# Designing a nanobody against a DNA ligase LigA-related protein

Our target is a DNA ligase LigA-related protein from Bacillota: MNEEKIIEKLNRRQRQILVHSFLYYKLNESIIPDPTYDQWCMELVDLQEQYPELAKKTAYYNICQHFDRSGSGFFIKNYPPEIISTAFHLLYQHYKKRDLDLRFEDFIVRYGYYI

Our starting nanobody, numbered sequentially along the chain, is: EVQLVESGGGLVRAGGSLRLSCAASLRSFFLSIQAVGWFRQDPGKEREFVAAISLLEGETSYPDSVKGRFTISKDNARNAVYLQMNNLKPEDTAVYYCAVIFWGELNSDDYDYWGQGTQVTVSS

Predicted structure:
């Protein structure tokens, strides 16, 4: 697996884990199965351990370096704005599929967030 | 607000080509997608699967009706997926939708998010 492909997988797993950790720990929401989240966490930890110099080049390494094999994002105090925005869009689509009839802007107010 | 935008549809003569695009506005949104599929639908008919790609592995799938004529591809730098449609036939006329799976397998029957659609019309 070449370095570009490794960095791509690192960037993808970091964002997936941050998004779903935000949903779970900050909003008390879950839209993926717990085993999927745990698997993605383990994959991320393994990749960062196997390729530490490549991991350091990724945008969210400063946060994600602190994940361990417990697979918990509970330690994260502050999330990047792009992650928060993505998390709300994913959550919004989850509820829209389940008959939510609100505009996005009104939906996020339910969690204390504003555009 | 729309996070995935289809574009590239239009009117083309039989034998021609079109390239459809499905693009995300946020990079972290795009990177949260496991797979992108293209579907098409005529009025009054059920949606028909056209192509899918897994965004991490790049694995693709096509039905026989388009295999060899249509190619799905990804561009991670542009947060986009493309459907190259060659040797178009009048039977390919439909509204084309991109759809995404945030988790699960490439061959899921239940996509999580659907675009608005883009019209493709192939004239004789």
């Amino acid at each position: 697996m070449n370095e570009e492909k490794i960095i791509e997988k690192l960037n993808r797993r970091q964002r997936q884990i941050l998004v779903h950790s935000f949903l779970y720990y900050k909003l008390n929401e879950s839209i993926i199965p717990d085993p999927t989240y745990d698997q993605w966490c383990m994959e991320l930890v393994d990749l960062q351990e196997q390729y530490p110099e490549l991991a350091k080049k990724t945008a969210y390494y400063n946060i994600c370096q602190h994940f361990d094999r417990s697979g918990s994002g509970f330690f994260i105090k502050n999330y990047p704005p792009e992650i928060i925005s993505t998390a709300f869009h994913l959550l919004y689509q989850h509820y829209k599929k389940r008959d939510l009839d609100l505009r996005f802007e009104d939906f996020i107010v339910r969690y204390g967030y504003y555009i | 607000e729309v996070q995935l935008v289809e574009s590239g549809g239009g009117l083309v003569r039989a034998g021609g080509s079109l390239r459809l695009s499905c693009a995300a506005s946020l990079r972290s949104f795009f990177l949260s997608i496991q797979a992108v599929g293209w579907f098409r639908q005529d009025p009054g008919k059920e949606r028909e699967f056209v192509a899918a790609i897994s965004l991490l592995e790049g694995e693709t799938s096509y039905p026989d009706s388009v295999k060899g004529r249509f190619t799905i591809s990804k561009d991670n730098a542009r947060n986009a997926v493309y459907l190259q449609m060659n040797n178009l036939k009048p039977e390919d006329t439909a509204v084309y939708y991109c759809a995404v799976i945030f988790w699960g397998e490439l061959n899921s029957d239940d996509y999580d998010y659907w675009g608005q659609g883009t019209q493709v019309t192939v004239s004789s």

Every structure here is computed, as is every verdict on whether binding rises, falls or holds steady; nothing is measured.

## Step 1: F29L + L56Y

We begin with F29L + L56Y, and predicted affinity decreases sharply. In CDR1, Phe29 lies against the target's Thr86, His89 and Leu90, with a backbone hydrogen bond to Thr86; leucine only grazes Thr86 and Leu90. In CDR2, Tyr56 adds the target's Arg13 to its existing partners, Lys9 and Arg12, apparently too little to compensate.

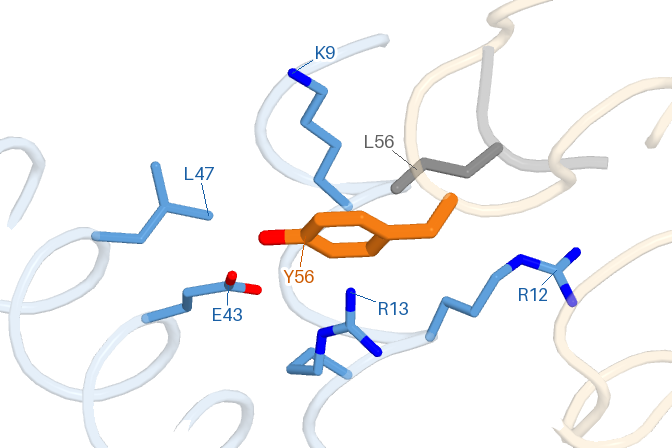
L56Y near the target's Lys9, Arg12 and Arg13, with the old side chain gray, the new one orange and target residues blue. Here and below, any dashes link polar atoms that lie close in one sampled model; some don't hold up in repeat predictions, and the text doesn't count them.

## Step 2: F29L

On its own, F29L gives a much poorer predicted binder. The model cannot place the nanobody reliably, which suggests that, in this background, the broad aromatic ring helps seat CDR1 against the target helix bearing Thr86 and Leu90.

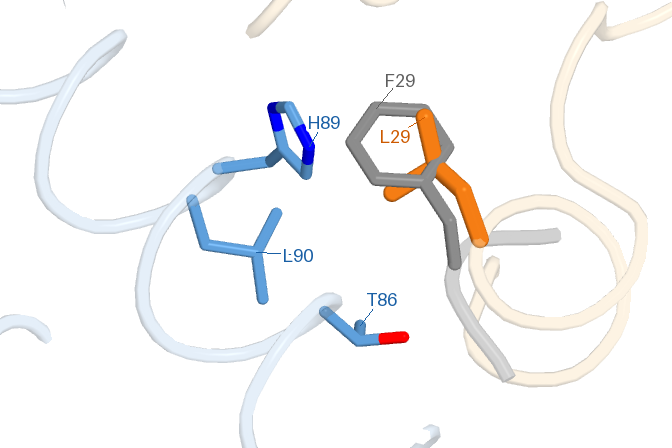
F29L beside the target's Thr86, His89 and Leu90.

## Step 3: S28T + F29L + L56Y

S28T + F29L + L56Y comes out behind the starting design in the prediction. Threonine keeps Ser28's hydrogen bond to the target's Thr86, but loses the bonds to Glu82 and the contact with Arg15. Leu29 and Tyr56 behave as in step 1. The setback is milder this time, and the contacts do not show why.

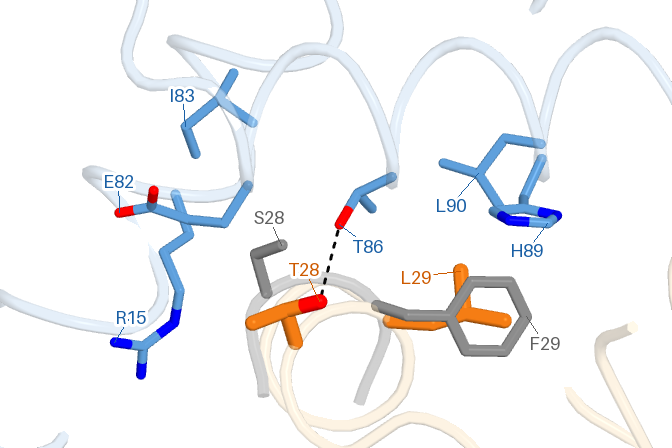
S28T and F29L near the target's Arg15, Glu82, Thr86 and Leu90.

## Step 4: F29L + Y113F

Next, F29L + Y113F is predicted to be very harmful. In CDR3, the second substitution strips the hydroxyl from a ring resting against the target's Gln93. No dependable binding arrangement emerges, just as with F29L alone.

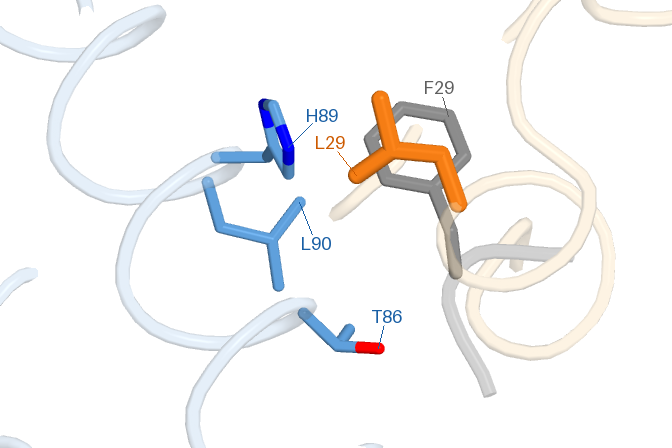
F29L with the target's Thr86, His89 and Leu90.

## Step 5: L31E

With L31E, predicted affinity decreases. The CDR1 leucine nestles among the target's Asn11, Arg12 and Arg15. Glutamate forms a salt bridge with Arg15 and keeps the backbone bond to Arg12, but gives up the snug fit against Asn11 and Arg12. An exposed charge pair probably cannot repay the cost of shedding water and losing nonpolar contact.

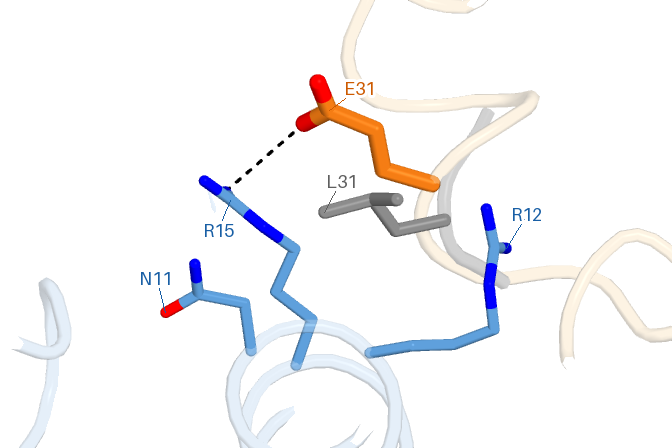
L31E among the target's Asn11, Arg12 and Arg15.

## Step 6: S28D + L31I + L56F

S28D + L31I + L56F falls far behind in the prediction, and its placement is uncertain. Aspartate could repel the target's Glu82, Ser28's hydrogen-bonding partner. But both leucines that touch the target's Arg12 also change shape, so we cannot single out a cause.

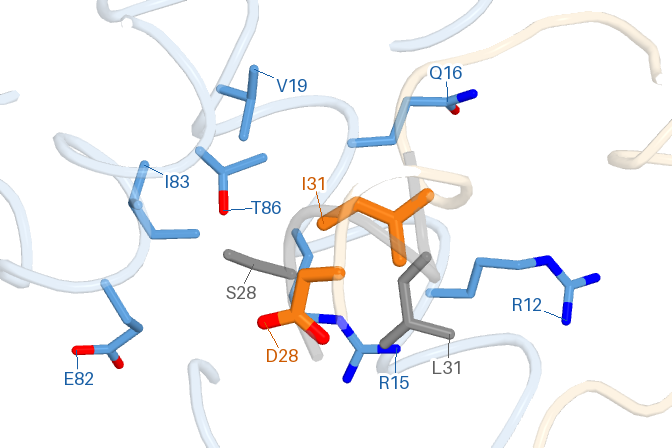
L31I and S28D near the target's Arg12, Arg15, Glu82 and Thr86.

## Step 7: F29L + L56Y + Y113F

Now take F29L + L56Y + Y113F: predicted affinity increases, and this becomes the current lead. Leu29 just brushes the target's Leu90, Tyr56 spans Lys9, Arg12 and Arg13, and Phe113 stays against Gln93. The binder's Glu1 gains a salt bridge to the target's Lys96, while its Val2 and Leu26 replace Gln3 against the target's His89.

Notice that leaving out either Y113F or L56Y, as in steps 1 and 4, gives a large predicted loss. The substitutions seem to depend on one another, in a way their own contacts do not explain.

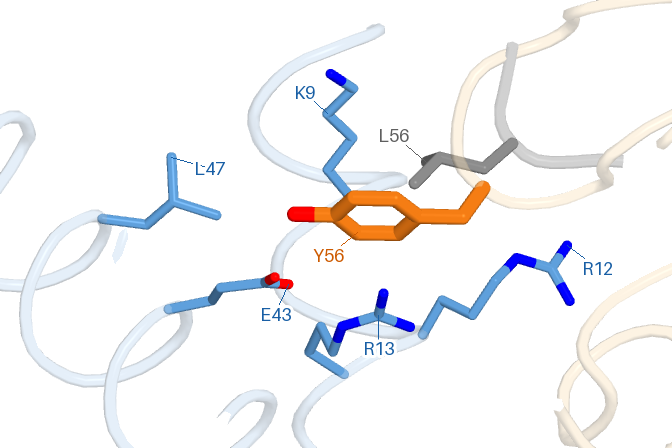
L56Y alongside the target's Lys9, Arg12 and Arg13.

## Step 8: Q34G + E57Y

Q34G + E57Y makes a better predicted binder, and we carry both forward. Glycine sacrifices little, since Gln34 in CDR1 only skims the target. In CDR2, Glu57's salt bridge to the target's Lys9 gives way to a tyrosine that lies against Glu43 and hydrogen-bonds to Arg13, Gln39 and Glu43. A hydroxyl that can both donate and accept plausibly suits this mixed-charge patch, although the paired substitutions share the credit.

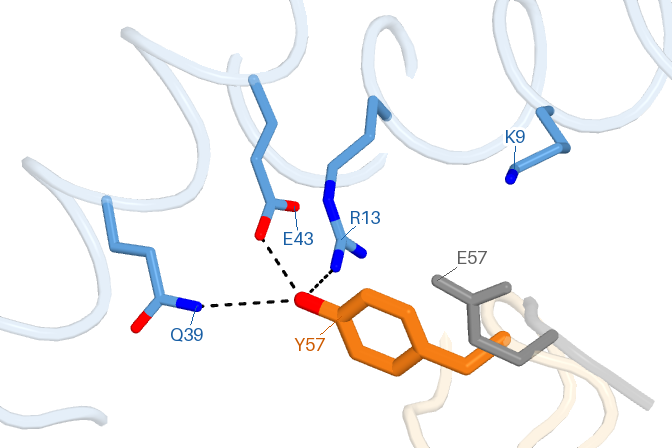
E57Y among the target's Lys9, Arg13, Gln39 and Glu43.

## Step 9: F30W + S32I + Y56A

Against the current lead, F30W + S32I + Y56A lowers predicted affinity steeply. Trp30 merely retains a backbone bond to the target's Arg12. The binder's Ile32 adds contact with the target's Arg15, Gln16, Val19 and Thr86, but Ala56 scarcely reaches Lys9, Arg12 and Arg13. Losing that ring may outweigh the gain, or the bulkier CDR1 may fit badly.

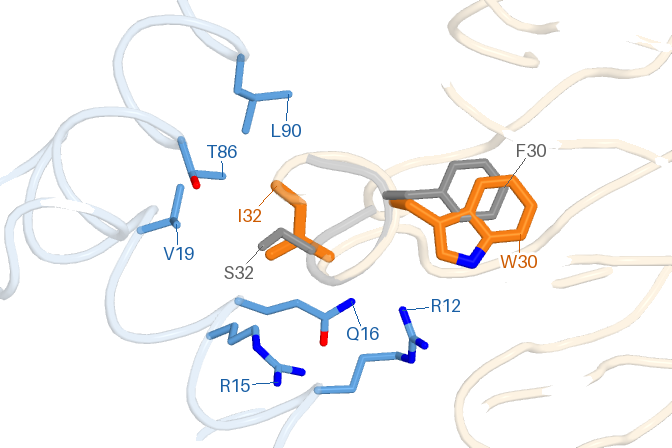
S32I and F30W near the target's Arg12, Arg15, Gln16 and Val19.

## Step 10: Y56L

Y56L restores the original leucine and is predicted to be strongly harmful. The side chain leaves the target's Lys9, Arg12 and Arg13 for Gln16 and Trp40, and CDR1 loses backbone bonds to Arg12 and Gln16. In this background, a flat ring against those long basic side chains seems to keep both loops aligned.

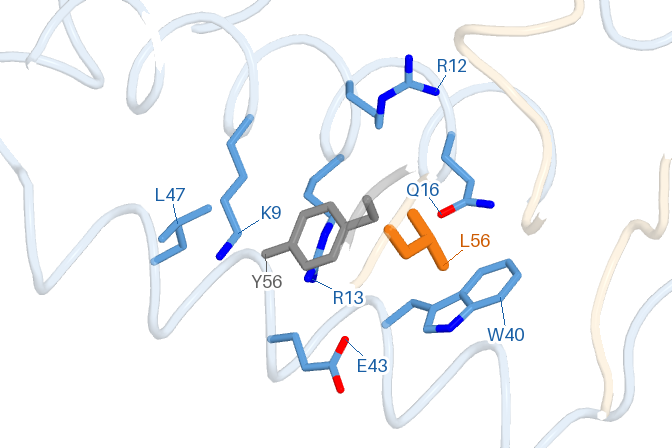
Y56L with the target's Lys9, Arg12, Arg13, Gln16 and Trp40.

## Step 11: F30L

What about F30L? It is a far poorer predicted binder. Phe30 engages the target only through a backbone bond to Arg12, yet with leucine that bond disappears, along with backbone bonds from binder residues 31 to 33. We can infer that the ring supports the shape of CDR1.

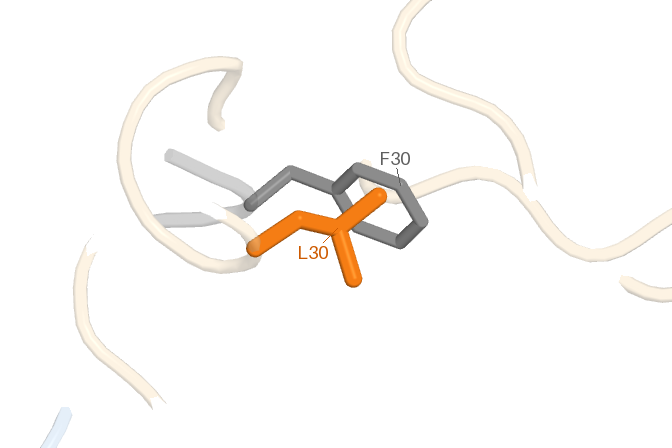
F30L, with no target residue close enough to be drawn.

## Step 12: G34Y

G34Y comes out ahead in the prediction and becomes the current lead. Where glycine hardly meets the target's Gln16, tyrosine reaches Trp40. The binder's Trp103 also picks up the target's Thr36, though Tyr56 lets go of Arg12. The likely benefit is that one aromatic ring now covers another, filling space that glycine leaves empty.

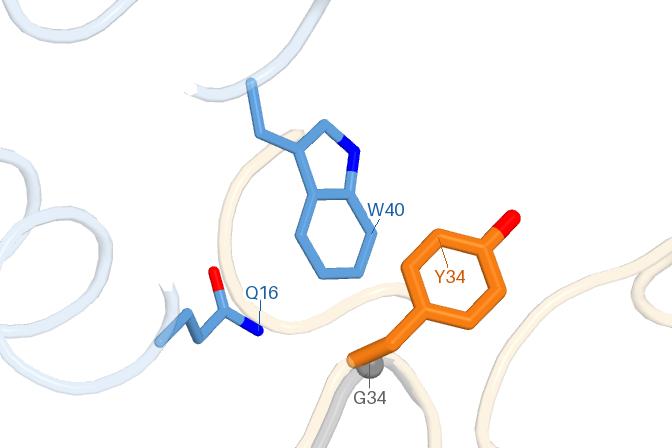
G34Y beside the target's Gln16 and Trp40.

## Step 13: S32E + I33E

Predicted affinity plunges with S32E + I33E, and the model finds no convincing way to dock. In the current lead, these CDR1 residues make backbone bonds to the target's Gln16 and Arg12. Despite the arginines nearby, adjacent negative charges may be costly to bury or may distort the loop.

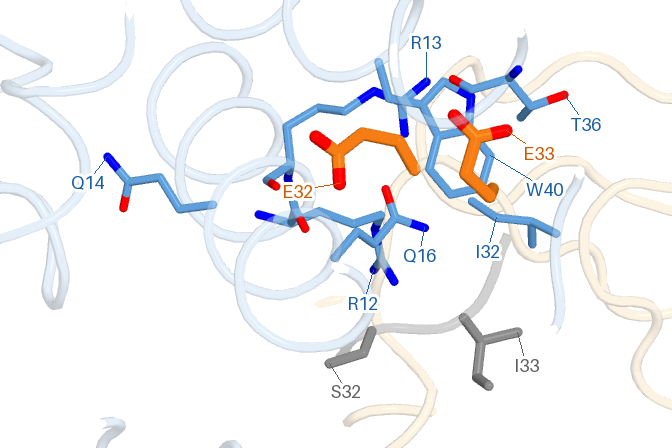
S32E and I33E, laid onto the earlier design's pose, near the target's Arg12, Arg13, Gln16 and Trp40.

## Step 14: L26M + Y34R

L26M + Y34R yields a much poorer predicted binder. Met26 extends CDR1's contact from the target's His89 to Ser85 and Thr86. Arg34, however, abandons Trp40 and only skims Gln16. The lost aromatic pairing is the likelier cause, perhaps compounded by putting positive charge near the target's arginines.

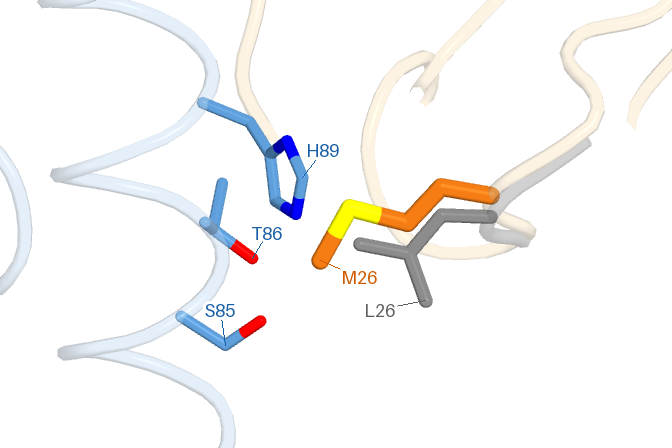
L26M next to the target's Ser85, Thr86 and His89.

## Step 15: L55Y + Y56E + F102Y

L55Y + Y56E + F102Y lands well behind in the prediction, with no trustworthy placement. It enlarges a CDR2 residue touching the target's Arg12, removes the ring beside Lys9 and Arg13, and adds a CDR3 hydroxyl near the target's Ile31, Leu90 and His94. That largely nonpolar patch may disfavor a hydroxyl, but any of these changes could be responsible.

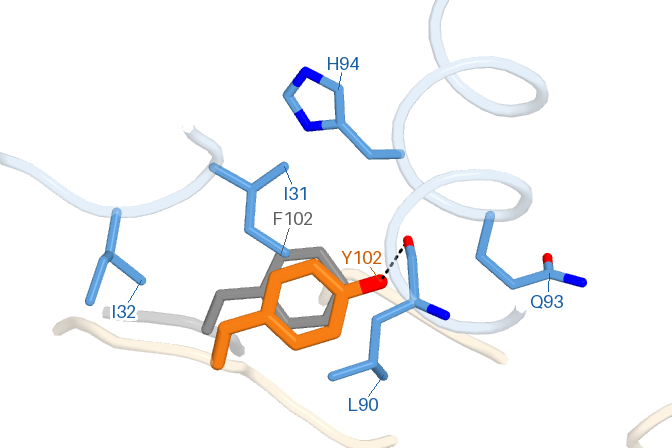
F102Y among the target's Ile31, Leu90 and His94.

## Step 16: Y57V + D110W + D112F

For Y57V + D110W + D112F, predicted affinity decreases greatly, and the docking is unresolved. Valine cannot reproduce Tyr57's hydrogen bonds to the target's Arg13 and Glu43, and aromatic rings cannot form the salt bridges that both CDR3 aspartates make with Lys97. Polar anchors are removed at separate sites, so the blame is hard to divide.

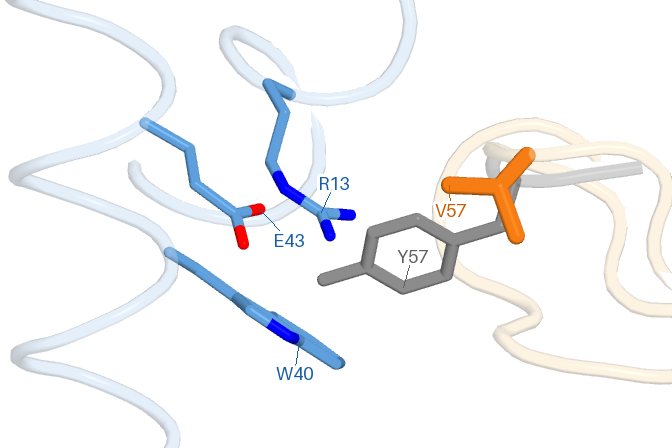
Y57V, laid onto the earlier design's pose, near the target's Arg13, Trp40 and Glu43.

## Step 17: L55A + Y57N

Shortening CDR2 side chains with L55A + Y57N is predicted to do substantial harm. Ala55 trades leucine's close fit against the target's Arg12 for a backbone bond. Asn57 only grazes Arg13 and misses Glu43, and CDR1 loses bonds to Arg12. Polarity without reach appears insufficient here.

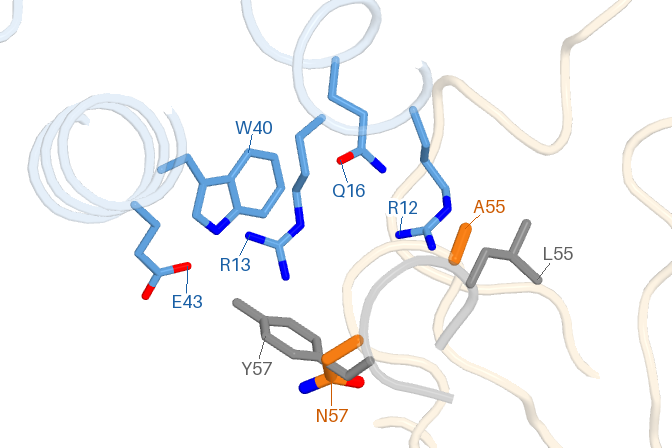
Y57N and L55A near the target's Arg12, Arg13 and Glu43.

## Step 18: L26K + W103H

L26K + W103H trails the current lead by a wide margin in the prediction. Lys26 drops leucine's contact with the target's His89 and finds no lasting partner. In CDR3, His103 touches the target's Ile32 and Pro33 but misses Thr36 and Trp40, which tryptophan reaches. Both substitutions surrender nonpolar surface, and the binder's Glu1 also loses its salt bridge to the target's Lys96.

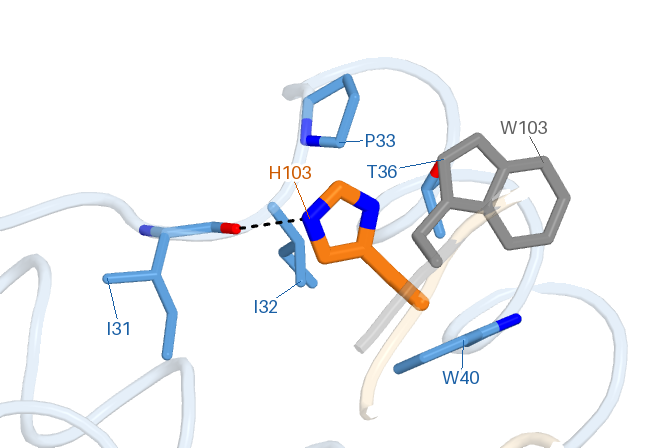
W103H beside the target's Ile32, Pro33, Thr36 and Trp40.

## Step 19: L31F + S32I + Y56L

L31F + S32I + Y56L sends predicted affinity far down, leaving the nanobody's position in doubt. The larger CDR1 side chains may crowd the target's Arg15 and Gln16. Still, Y56L alone is predicted to be very harmful in step 10, so it could account for the result.

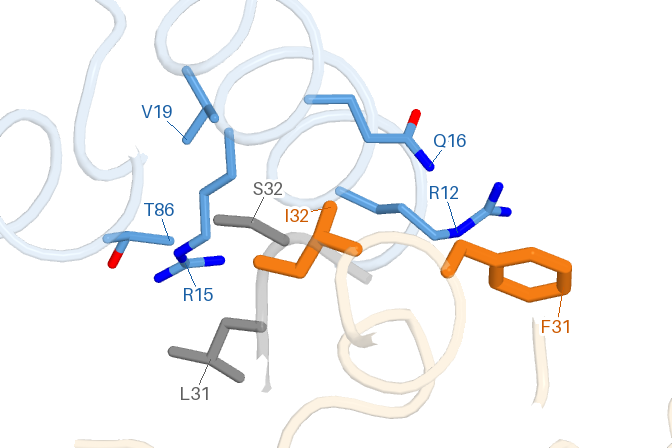
S32I and L31F near the target's Arg12, Arg15, Gln16 and Val19.

## What the target wants

The best design overall comes from step 12 and carries F29L + Q34Y + L56Y + E57Y + Y113F. It is a far better predicted binder than the start, with a confidently modelled interface.

Its sequence is: EVQLVESGGGLVRAGGSLRLSCAASLRSLFLSIYAVGWFRQDPGKEREFVAAISLYYGETSYPDSVKGRFTISKDNARNAVYLQMNNLKPEDTAVYYCAVIFWGELNSDDYDFWGQGTQVTVSS

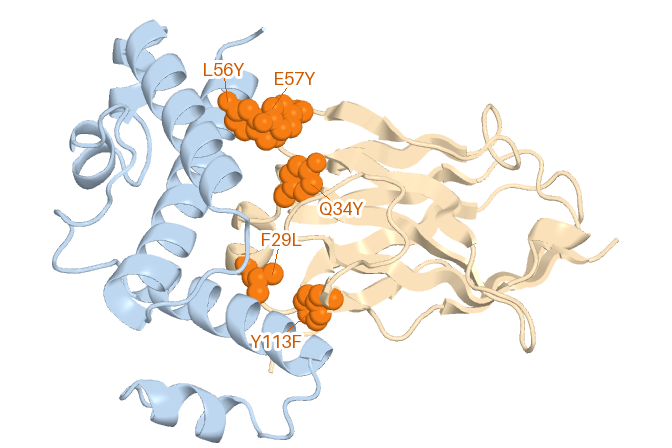
The final complex, with the target pale blue, the binder pale orange and side chains that differ from the start as orange spheres.

So what do the predictions favor? First, aromatic rings with reach: Tyr34 against the target's Trp40, and Tyr56 along its Lys9 and Arg13. Single substitutions support both. Beside them, Tyr57 supplies a hydroxyl for the target's Arg13 and Glu43.

Second, they favor preserving binder residues 30 to 33, whose backbone bonds to the target's Arg12 and Gln16, with Phe30 apparently shaping the loop and Leu31 resting on the target's Arg15.

Third, on evidence from combined substitutions only, they favor keeping Leu26 against the target's His89, Leu55 against its Arg12, Phe102 and Trp103 on its nonpolar patches, and Asp110 and Asp112 paired with its Lys97.

The predictions argue against shrinking the interface rings, or adding acids to CDR1 simply because arginines are nearby. The exception is Phe29, which can give way to leucine, but here only when Tyr56 and Phe113 come with it.